# Fitting a nanobody to a DUF2958 protein

How can a binder cover greasy side chains while also satisfying the charges and backbone groups that lie among them? That is the problem at this site on the DUF2958 domain-containing protein from Halarsenatibacter silvermanii, where strands and nearby helices mix aromatic rings with acidic residues. Burying nonpolar surface is favorable, but a polar group stripped of water needs a new partner.

Target sequence: MQLLTGEMRERLPTPEEIREEDDPKALAKFFHPTSGWSWYATAFDPEREIFLGLVDGQFLEYGTFSLAELEKASGALGLGVERDRFFDPLPISKLREKLERGEHV

Starting nanobody: EVQLQESGGGLVQAGGSLRLSCAASGSTISDKRMGWYRQAPGKQREVVAVIDLFGFTYYVDSVKGRFTISRDNAKNTVYLQMNSLKPEDTAVYYCNVRLHVFSPDQEWGKGTLVTVSS

A model of the two together, with the target as the first chain:
Amino acid sequence: MQLLTGEMRERLPTPEEIREEDDPKALAKFFHPTSGWSWYATAFDPEREIFLGLVDGQFLEYGTFSLAELEKASGALGLGVERDRFFDPLPISKLREKLERGEHV
Amino acid sequence: EVQLQESGGGLVQAGGSLRLSCAASGSTISDKRMGWYRQAPGKQREVVAVIDLFGFTYYVDSVKGRFTISRDNAKNTVYLQMNSLKPEDTAVYYCNVRLHVFSPDQEWGKGTLVTVSS
């Protein structure tokens, strides 16, 4: 599955474009079906191919993660990181609340 | 390459306080994920606290309300304020830096020993 589409590249702001936003929106979701990890992108730097967003892994962290790292996380089972095509964008503050309560996003 | 040097460990009585410092050199930490981990004798290293790029913090349940992680980007330094210390907090405390949230590329300090006596 292609993780970063031309449509996503158009929709995702750069980290610089959202630098001053207090509560940026999560605009895309990736997930790893077998590990339960999820990644929620608020921005993408096209030159370095690095996302900015919220990572729901061992615990919830906002920071950077690369496109290459998502592609490498596919593991030996052949089940790769997938893009959630039905993800509804929402502010990071709301997303954190839902995730902390175990709600579906 | 980032190099990390912890300080501030020592012997303290239960109920006391310590402040650990982690001075970073070789690169700035303002755009990096920073954390404190600890390892007690005979146990695996465990996360204690993490501070993310927005300044949000994570704490393991056993230290919530007692420990505070913070950073001072002008000094390129991360702190762990440890209050209401308990004997079970006795461990070697390690500072950790990562470029990305889950990247295998990370660096550790050498650790600082905290001993809490009853």

Residues are numbered sequentially along each chain, not by an antibody scheme, and every swap is in the binder. All structures and effects on binding described here come from computation rather than experiment.

At the start, the binder's CDR2 loop lies against target F59, Y62, G63 and R96. Its CDR3 loop forms backbone hydrogen bonds with target T64 and reaches target W37, W39 and E69. In CDR1, R33 makes a salt bridge with target E61.

## 1. L53R and F56W

What happens when CDR2 gains a positive charge through L53R and a larger ring through F56W?

Result: Computed binding goes down relative to the start. Originally, L53 rests against target G63 and F56 against target R96. The mutant cannot be placed reliably, so its contacts are unknown. The added bulk may fit poorly, but neither swap can be singled out.

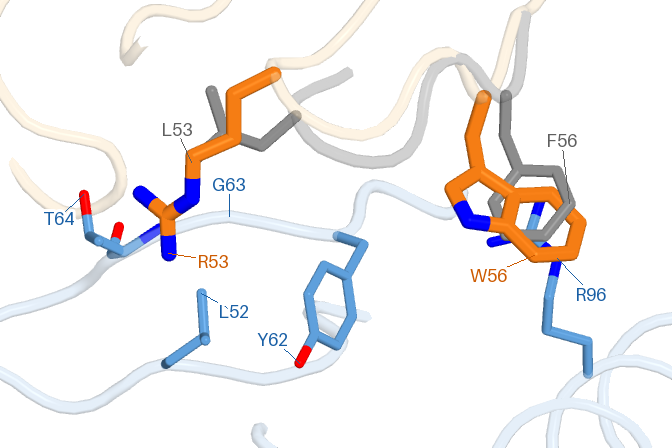
L53R and F56W laid onto the earlier pose near target G63 and R96, with old side chains gray, new ones orange and target residues blue. In every panel, a dashed line is a polar contact in that particular model; only those that persist from model to model count as bonds in the text.

## 2. F56Y and V101T

What do hydroxyl groups do when introduced by F56Y in CDR2 and V101T in CDR3?

Result: The mutant is predicted to bind more weakly than the start. There, F56 touches target R96, while V101 nestles against target V55, E61 and G63. No dependable pose emerges for the mutant. Threonine is about the size of valine, so burying its hydroxyl is one possible cost.

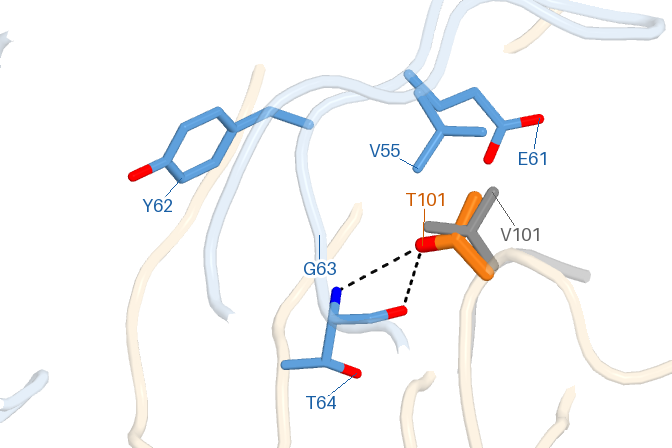
V101T beside target V55, E61, G63 and T64.

## 3. R33A and L99I

How does the design respond to trimming a CDR1 side chain with R33A and moving a CDR3 branch point with L99I?

Result: Predicted binding is much weaker. Alanine cannot replace the salt bridge from R33 to target E61, whereas L99 bonds to target T64 through its backbone, which isoleucine also has. The lost charge is thus the likelier cause, though the swaps are not separated and the new pose is uncertain.

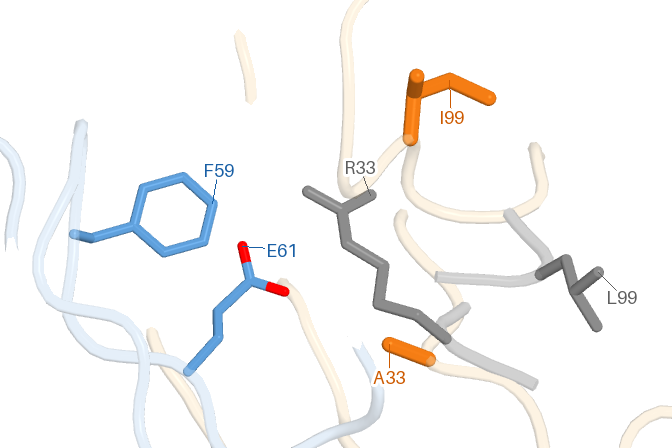
R33A and L99I laid onto the earlier pose, with target F59 and E61.

## 4. F54G, Y58P and V101S

What follows from smaller side chains, with F54G and Y58P in CDR2 and V101S in CDR3?

Result: Computed binding goes down sharply. The swaps remove the rings that cover target Y62 and F59, along with the valine next to target V55. With no trustworthy pose, we can only infer that lost nonpolar contact, or the backbone effects of glycine and proline, may be responsible.

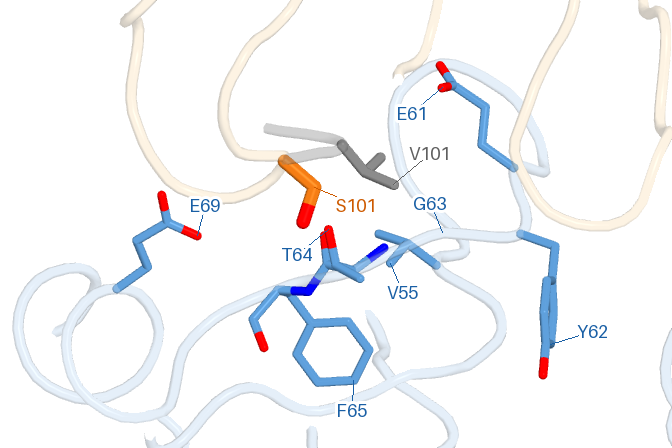
V101S laid onto the earlier pose, near target V55, E61 and T64.

## 5. F54R and F56Y

What if two CDR2 phenylalanines become more polar through F54R and F56Y?

Result: This mutant is predicted to bind more tightly and becomes the best design so far. R54 keeps the contact that F54 has with target Y62 and adds a hydrogen bond to the backbone of target D22. Y56, like F56, lies against target R96. The new bond may explain the gain, but the swaps arrive together, and both are carried forward.

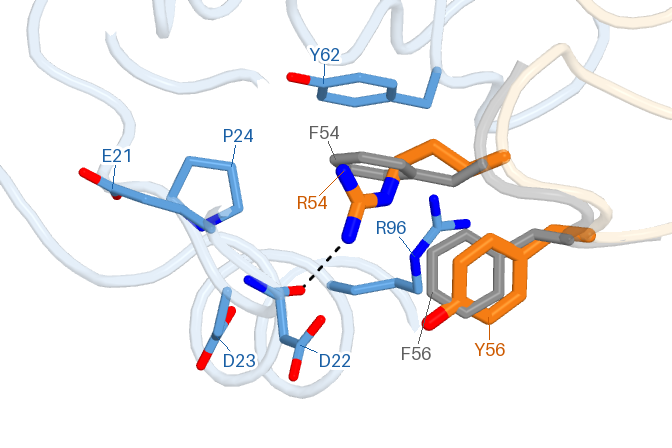
F54R and F56Y with target D22, Y62 and R96.

## 6. V50Q, R54Y and Y58R

How does CDR2 fare when V50Q, R54Y and Y58R redistribute its polar groups and charge?

Result: It is predicted to bind far worse than the best design so far. In that design, V50 and Y58 touch target F59, R54 bonds to target D22, and Y58 hydrogen-bonds to target R96 and the L60 backbone. The mutant's placement is unresolved. Repulsion between binder R58 and target R96 is one possible explanation.

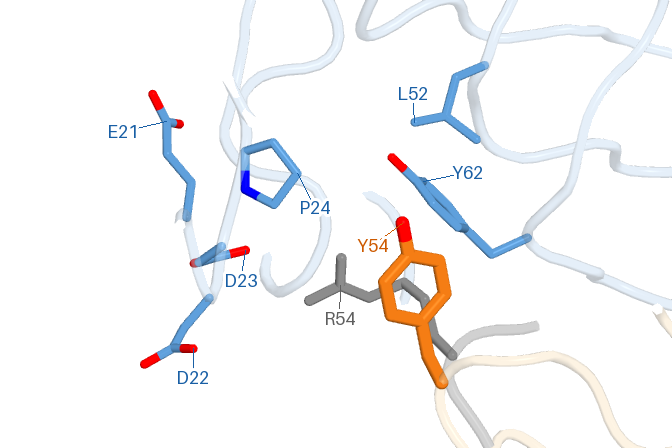
R54Y laid onto the earlier pose, near target D22, L52 and Y62.

## 7. L53F and Y58L

What comes of adding one CDR2 ring with L53F and removing another with Y58L?

Result: Predicted binding is far weaker. Leucine cannot make the hydrogen bonds that Y58 offers target L60 and R96, and phenylalanine may crowd the spot where L53 meets target G63. Both ideas remain guesses, because the mutant has no reliable pose.

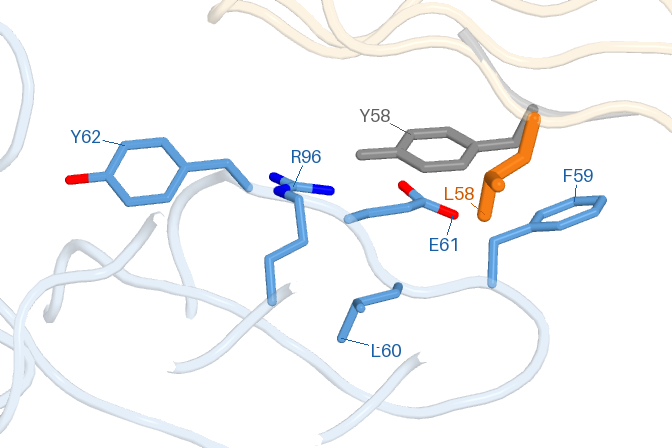
Y58L laid onto the earlier pose, beside target F59, L60 and R96.

## 8. F102M

What changes when F102M replaces a CDR3 ring with a flexible nonpolar chain?

Result: Computed binding is about the same, and the swap is not adopted here. F102 touches target W37, W39, F65, E69 and L70, while M102 reaches only W39 and E69. Binder H100 also loses target F65, and binder S103 loses its bond to target E69. The contacts do not explain why these losses cost so little.

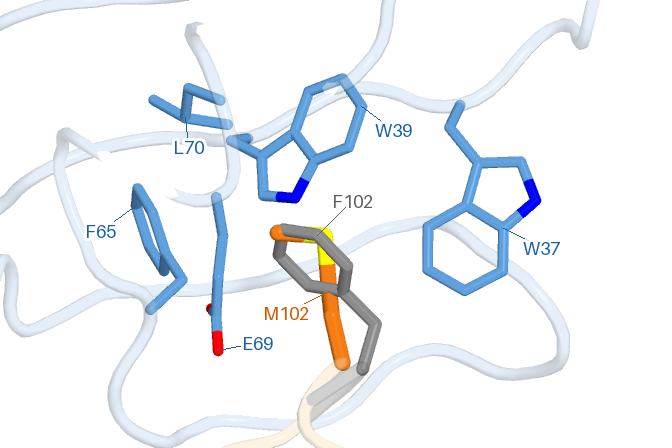
F102M among target W37, W39, F65, E69 and L70.

## 9. Y58N

What does Y58N do by putting a short amide in place of a CDR2 ring?

Result: Computed binding goes up greatly, making this the best design so far. N58 still touches target F59 and bonds to the L60 backbone, although the bond to target R96 is gone. Nearby, binder D52 gains contact with target E61, and binder L53 forms a backbone-to-backbone hydrogen bond with target Y62. Binder F102 loses target L70. The smaller polar residue probably lets CDR2 settle more closely against the target strand.

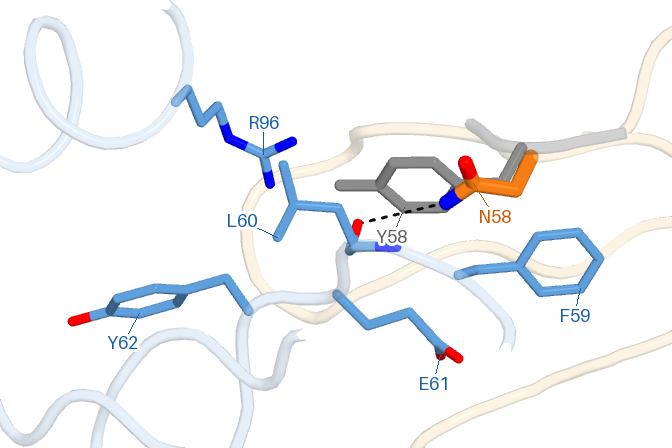
Y58N with target F59, L60, Y62 and R96.

## 10. V50T, R54Y and F102M

What is the effect of combining V50T and R54Y in CDR2 with F102M in CDR3?

Result: Predicted binding is stronger, and all three swaps enter the best design so far. The pose shifts. Where V50 touches target F59 and E61, T50 hydrogen-bonds to E61. Y54 gives up the arginine's contacts with target D22 and Y62, lying instead against target P15, I50 and T64 and bonding to D45. M102 keeps target W39 and E69 but loses W37.

Binder D52 moves from target E61 and Y62 to G63, and binder L53 gains target R48 and T64. Pairing hydroxyls with carboxylates plausibly helps, but no single swap can take the credit.

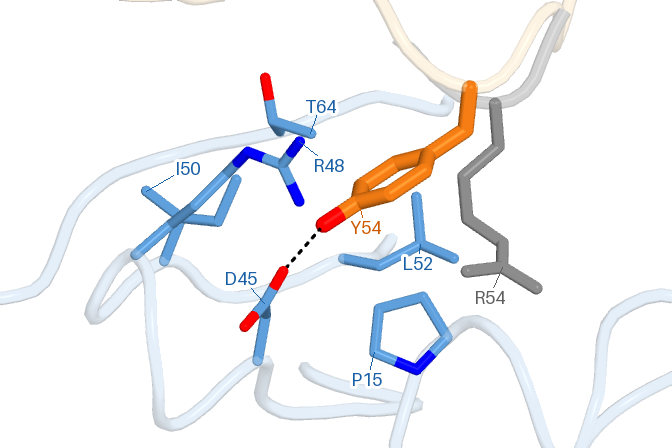
R54Y near target P15, D45, I50 and T64, with the old binder laid onto the new pose.

## 11. R33L, D52I and V101Y

How does a more hydrophobic face behave, with R33L in CDR1, D52I in CDR2 and V101Y in CDR3?

Result: The mutant is predicted to bind much more weakly. Leucine cannot keep R33's salt bridge to target E61, and bulkier residues replace D52 and V101, both neighbors of target G63. Lost charge pairing and crowding are plausible causes, though no credible pose is available to check them.

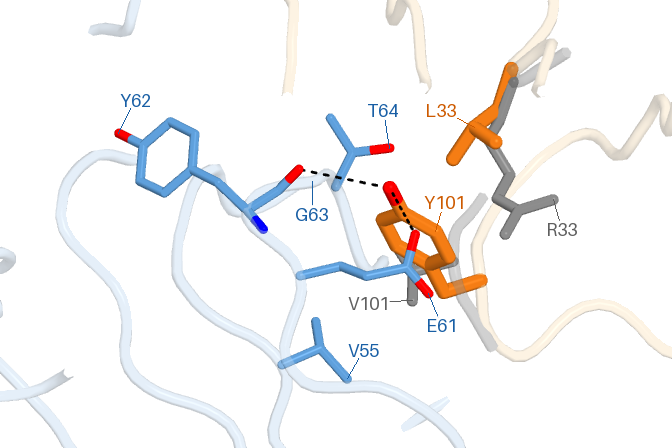
V101Y and R33L with target V55, E61 and G63.

## 12. N58W and V101H

What do rings contribute when N58W adds one to CDR2 and V101H adds one to CDR3?

Result: Computed binding goes down steeply. W58 reaches target R96 but lacks N58's contact with target F59 and its bond to the Y62 backbone. H101 keeps valine's contacts and adds hydrogen bonds to target E61 and T64. Binder V47 and T50 lose target F59 and E61 respectively, and binder Y37 takes up both. The new bonds apparently fail to repay the disturbed fit.

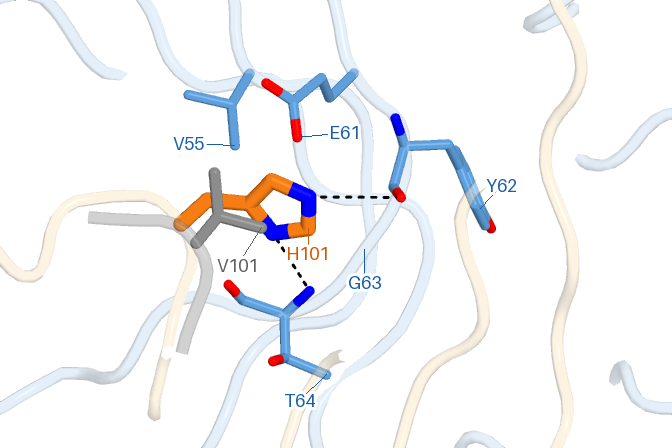
V101H next to target V55, E61, G63 and T64.

## 13. V101L and M102L

What happens with adjacent leucines in CDR3, from V101L and M102L?

Result: This mutant is predicted to bind much worse. Both leucines keep their predecessors' partners, and L102 adds target F65. However, the pose shifts: binder T50 trades packing against target E61 for F59, while binder D52 and L53 lose target G63 and R48 respectively. The cost may therefore fall on CDR2.

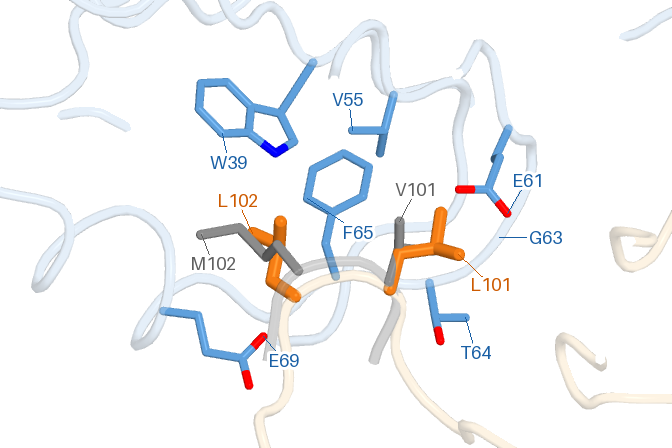
V101L and M102L with target W39, V55, F65 and E69.

## 14. V101L

What does V101L, a gain of one carbon, do alone?

Result: Predicted binding is again far weaker, so this swap suffices for a large loss. Like valine, L101 touches target V55, E61 and G63 and pairs its backbone with T64. Yet the binder shifts, separating its T50 from target E61 and its D52 from target G63. The longer side chain seems to act as a wedge.

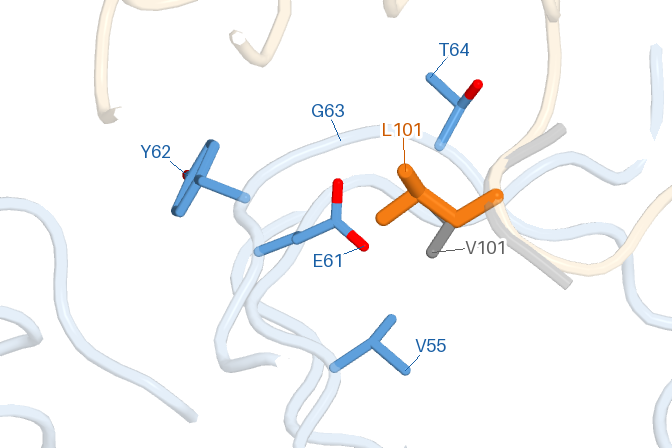
V101L beside target V55, E61, G63 and T64.

## 15. Y56F, N58Y and M102F

What if Y56F, N58Y and M102F restore three starting residues?

Result: Computed binding goes down by a wide margin. Y56 lies against target L52 and Y62, whereas F56 meets target P15, R19 and L52. Y58 only grazes the target, without N58's bond to the target Y62 backbone, and binder V47 and T50 lose target F59 and E61. F102 adds target W37, F65 and L70 without rescuing the design. Mutant 9 points to position 58 as the likeliest cause.

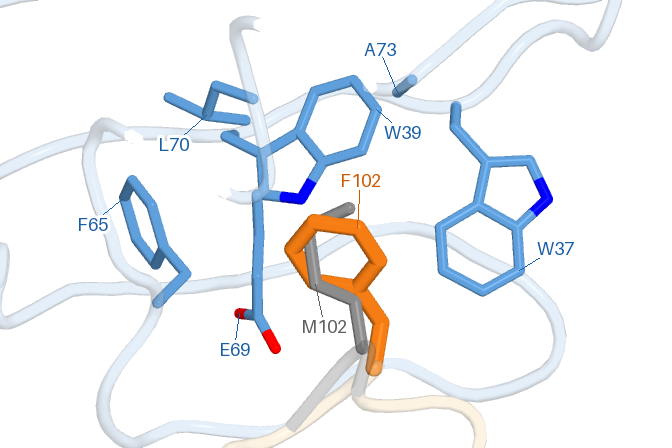
M102F among target W37, W39, F65, E69 and L70.

## 16. H100L

How does CDR3 respond when H100L exchanges a polar ring for a hydrocarbon?

Result: The mutant is predicted to bind more weakly. L100 still touches target I50, T64 and F65, and adds S66, but it cannot make histidine's hydrogen bond to target T64. Binder L53 also loses target R48. Nonpolar contact alone appears not to replace that bond.

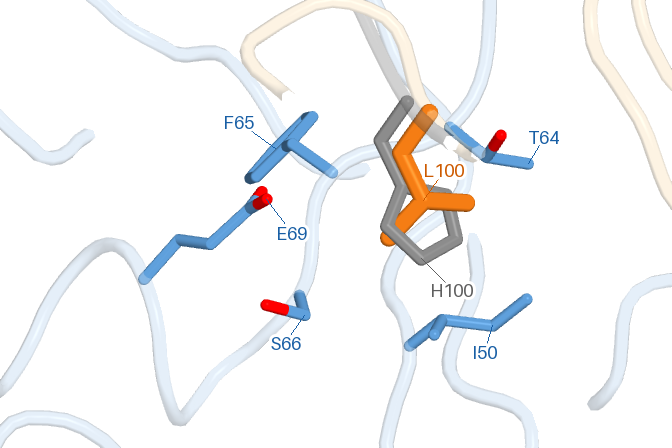
H100L with target I50, T64, F65 and S66.

## 17. S103I

What follows when S103I replaces a small CDR3 hydroxyl with a branched nonpolar group?

Result: Predicted binding is much weaker. S103 hydrogen-bonds to target E69, while I103 finds no lasting partner. Binder H100 gains contact with E69, apparently to little benefit. The lost bond may matter, but it also disappears in mutant 8 at no clear cost, so isoleucine's bulk or its effect on the loop may contribute.

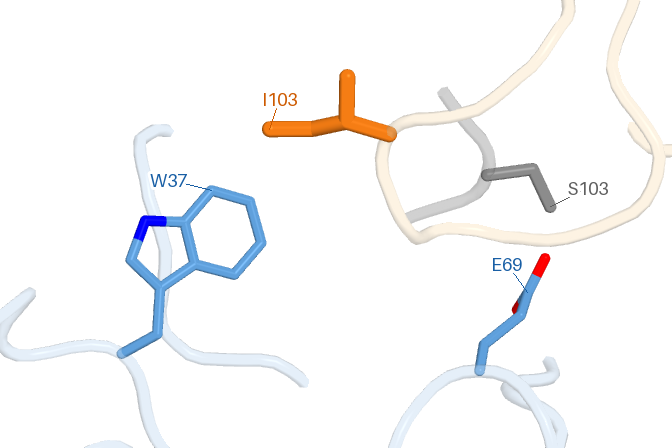
S103I near target W37 and E69.

## 18. T50E and V101N

What do a CDR2 acid and a CDR3 amide bring, through T50E and V101N?

Result: Computed binding goes down heavily. T50 donates a hydrogen bond to target E61, which glutamate would be expected to repel. Asparagine puts a polar group where V101 meets target V55. Either could hurt, and the mutant's pose is too uncertain to tell.

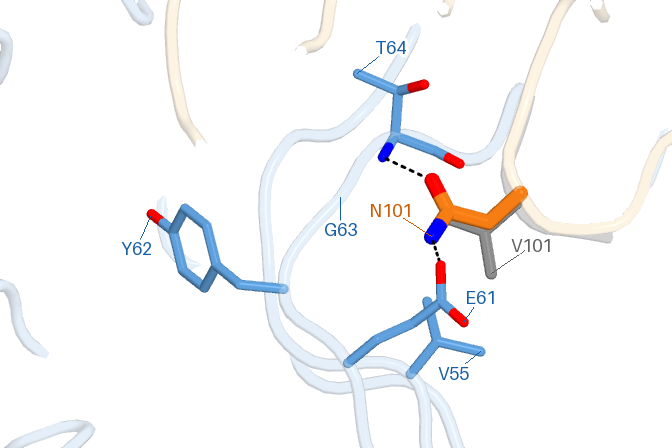
V101N with target V55, E61, G63 and T64.

## The resulting design

The best design overall is mutant 10, which differs from the start by V50T, F54Y, F56Y, Y58N and F102M. It is predicted to bind far more tightly than the starting nanobody, and its interface is modelled with confidence.

Final sequence: EVQLQESGGGLVQAGGSLRLSCAASGSTISDKRMGWYRQAPGKQREVVATIDLYGYTNYVDSVKGRFTISRDNAKNTVYLQMNSLKPEDTAVYYCNVRLHVMSPDQEWGKGTLVTVSS

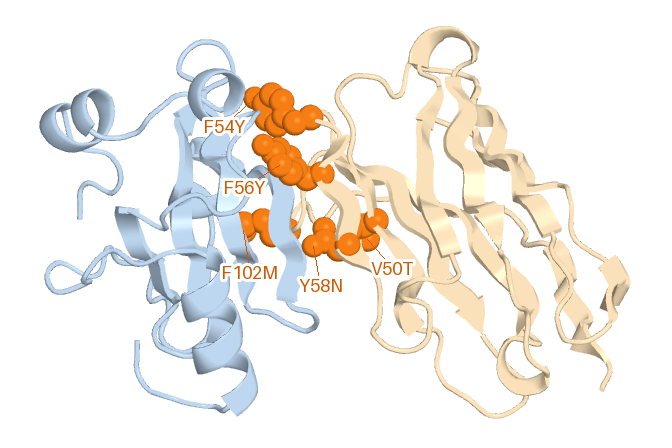
The whole final complex, with the target pale blue, the binder pale orange and side chains that differ from the start as orange spheres.

## What this target wants from a binder

The predictions favor a close fit along the target stretch from F59 to F65. The clearest evidence is for a short polar asparagine at binder position 58, bonding to the target backbone, and a compact valine at 101, beside target V55 and G63. Around these, they favor polar partners: binder R33 and T50 for target E61, binder H100 for target T64, binder S103 for target E69, and binder Y54 for target D45, with its ring against target P15 and I50. Support for binder R33, T50, Y54 and Y56 comes only from combined swaps. At binder position 102, beside target W39, methionine and phenylalanine perform similarly when compared alone.

The predictions argue against large rings at binder position 58, anything bulkier than valine at 101, hydrocarbon replacements at 100 or 103, and probably an acid facing target E61. Judge each swap across the whole interface, because a side chain can keep all its own contacts while displacing those of a neighboring loop.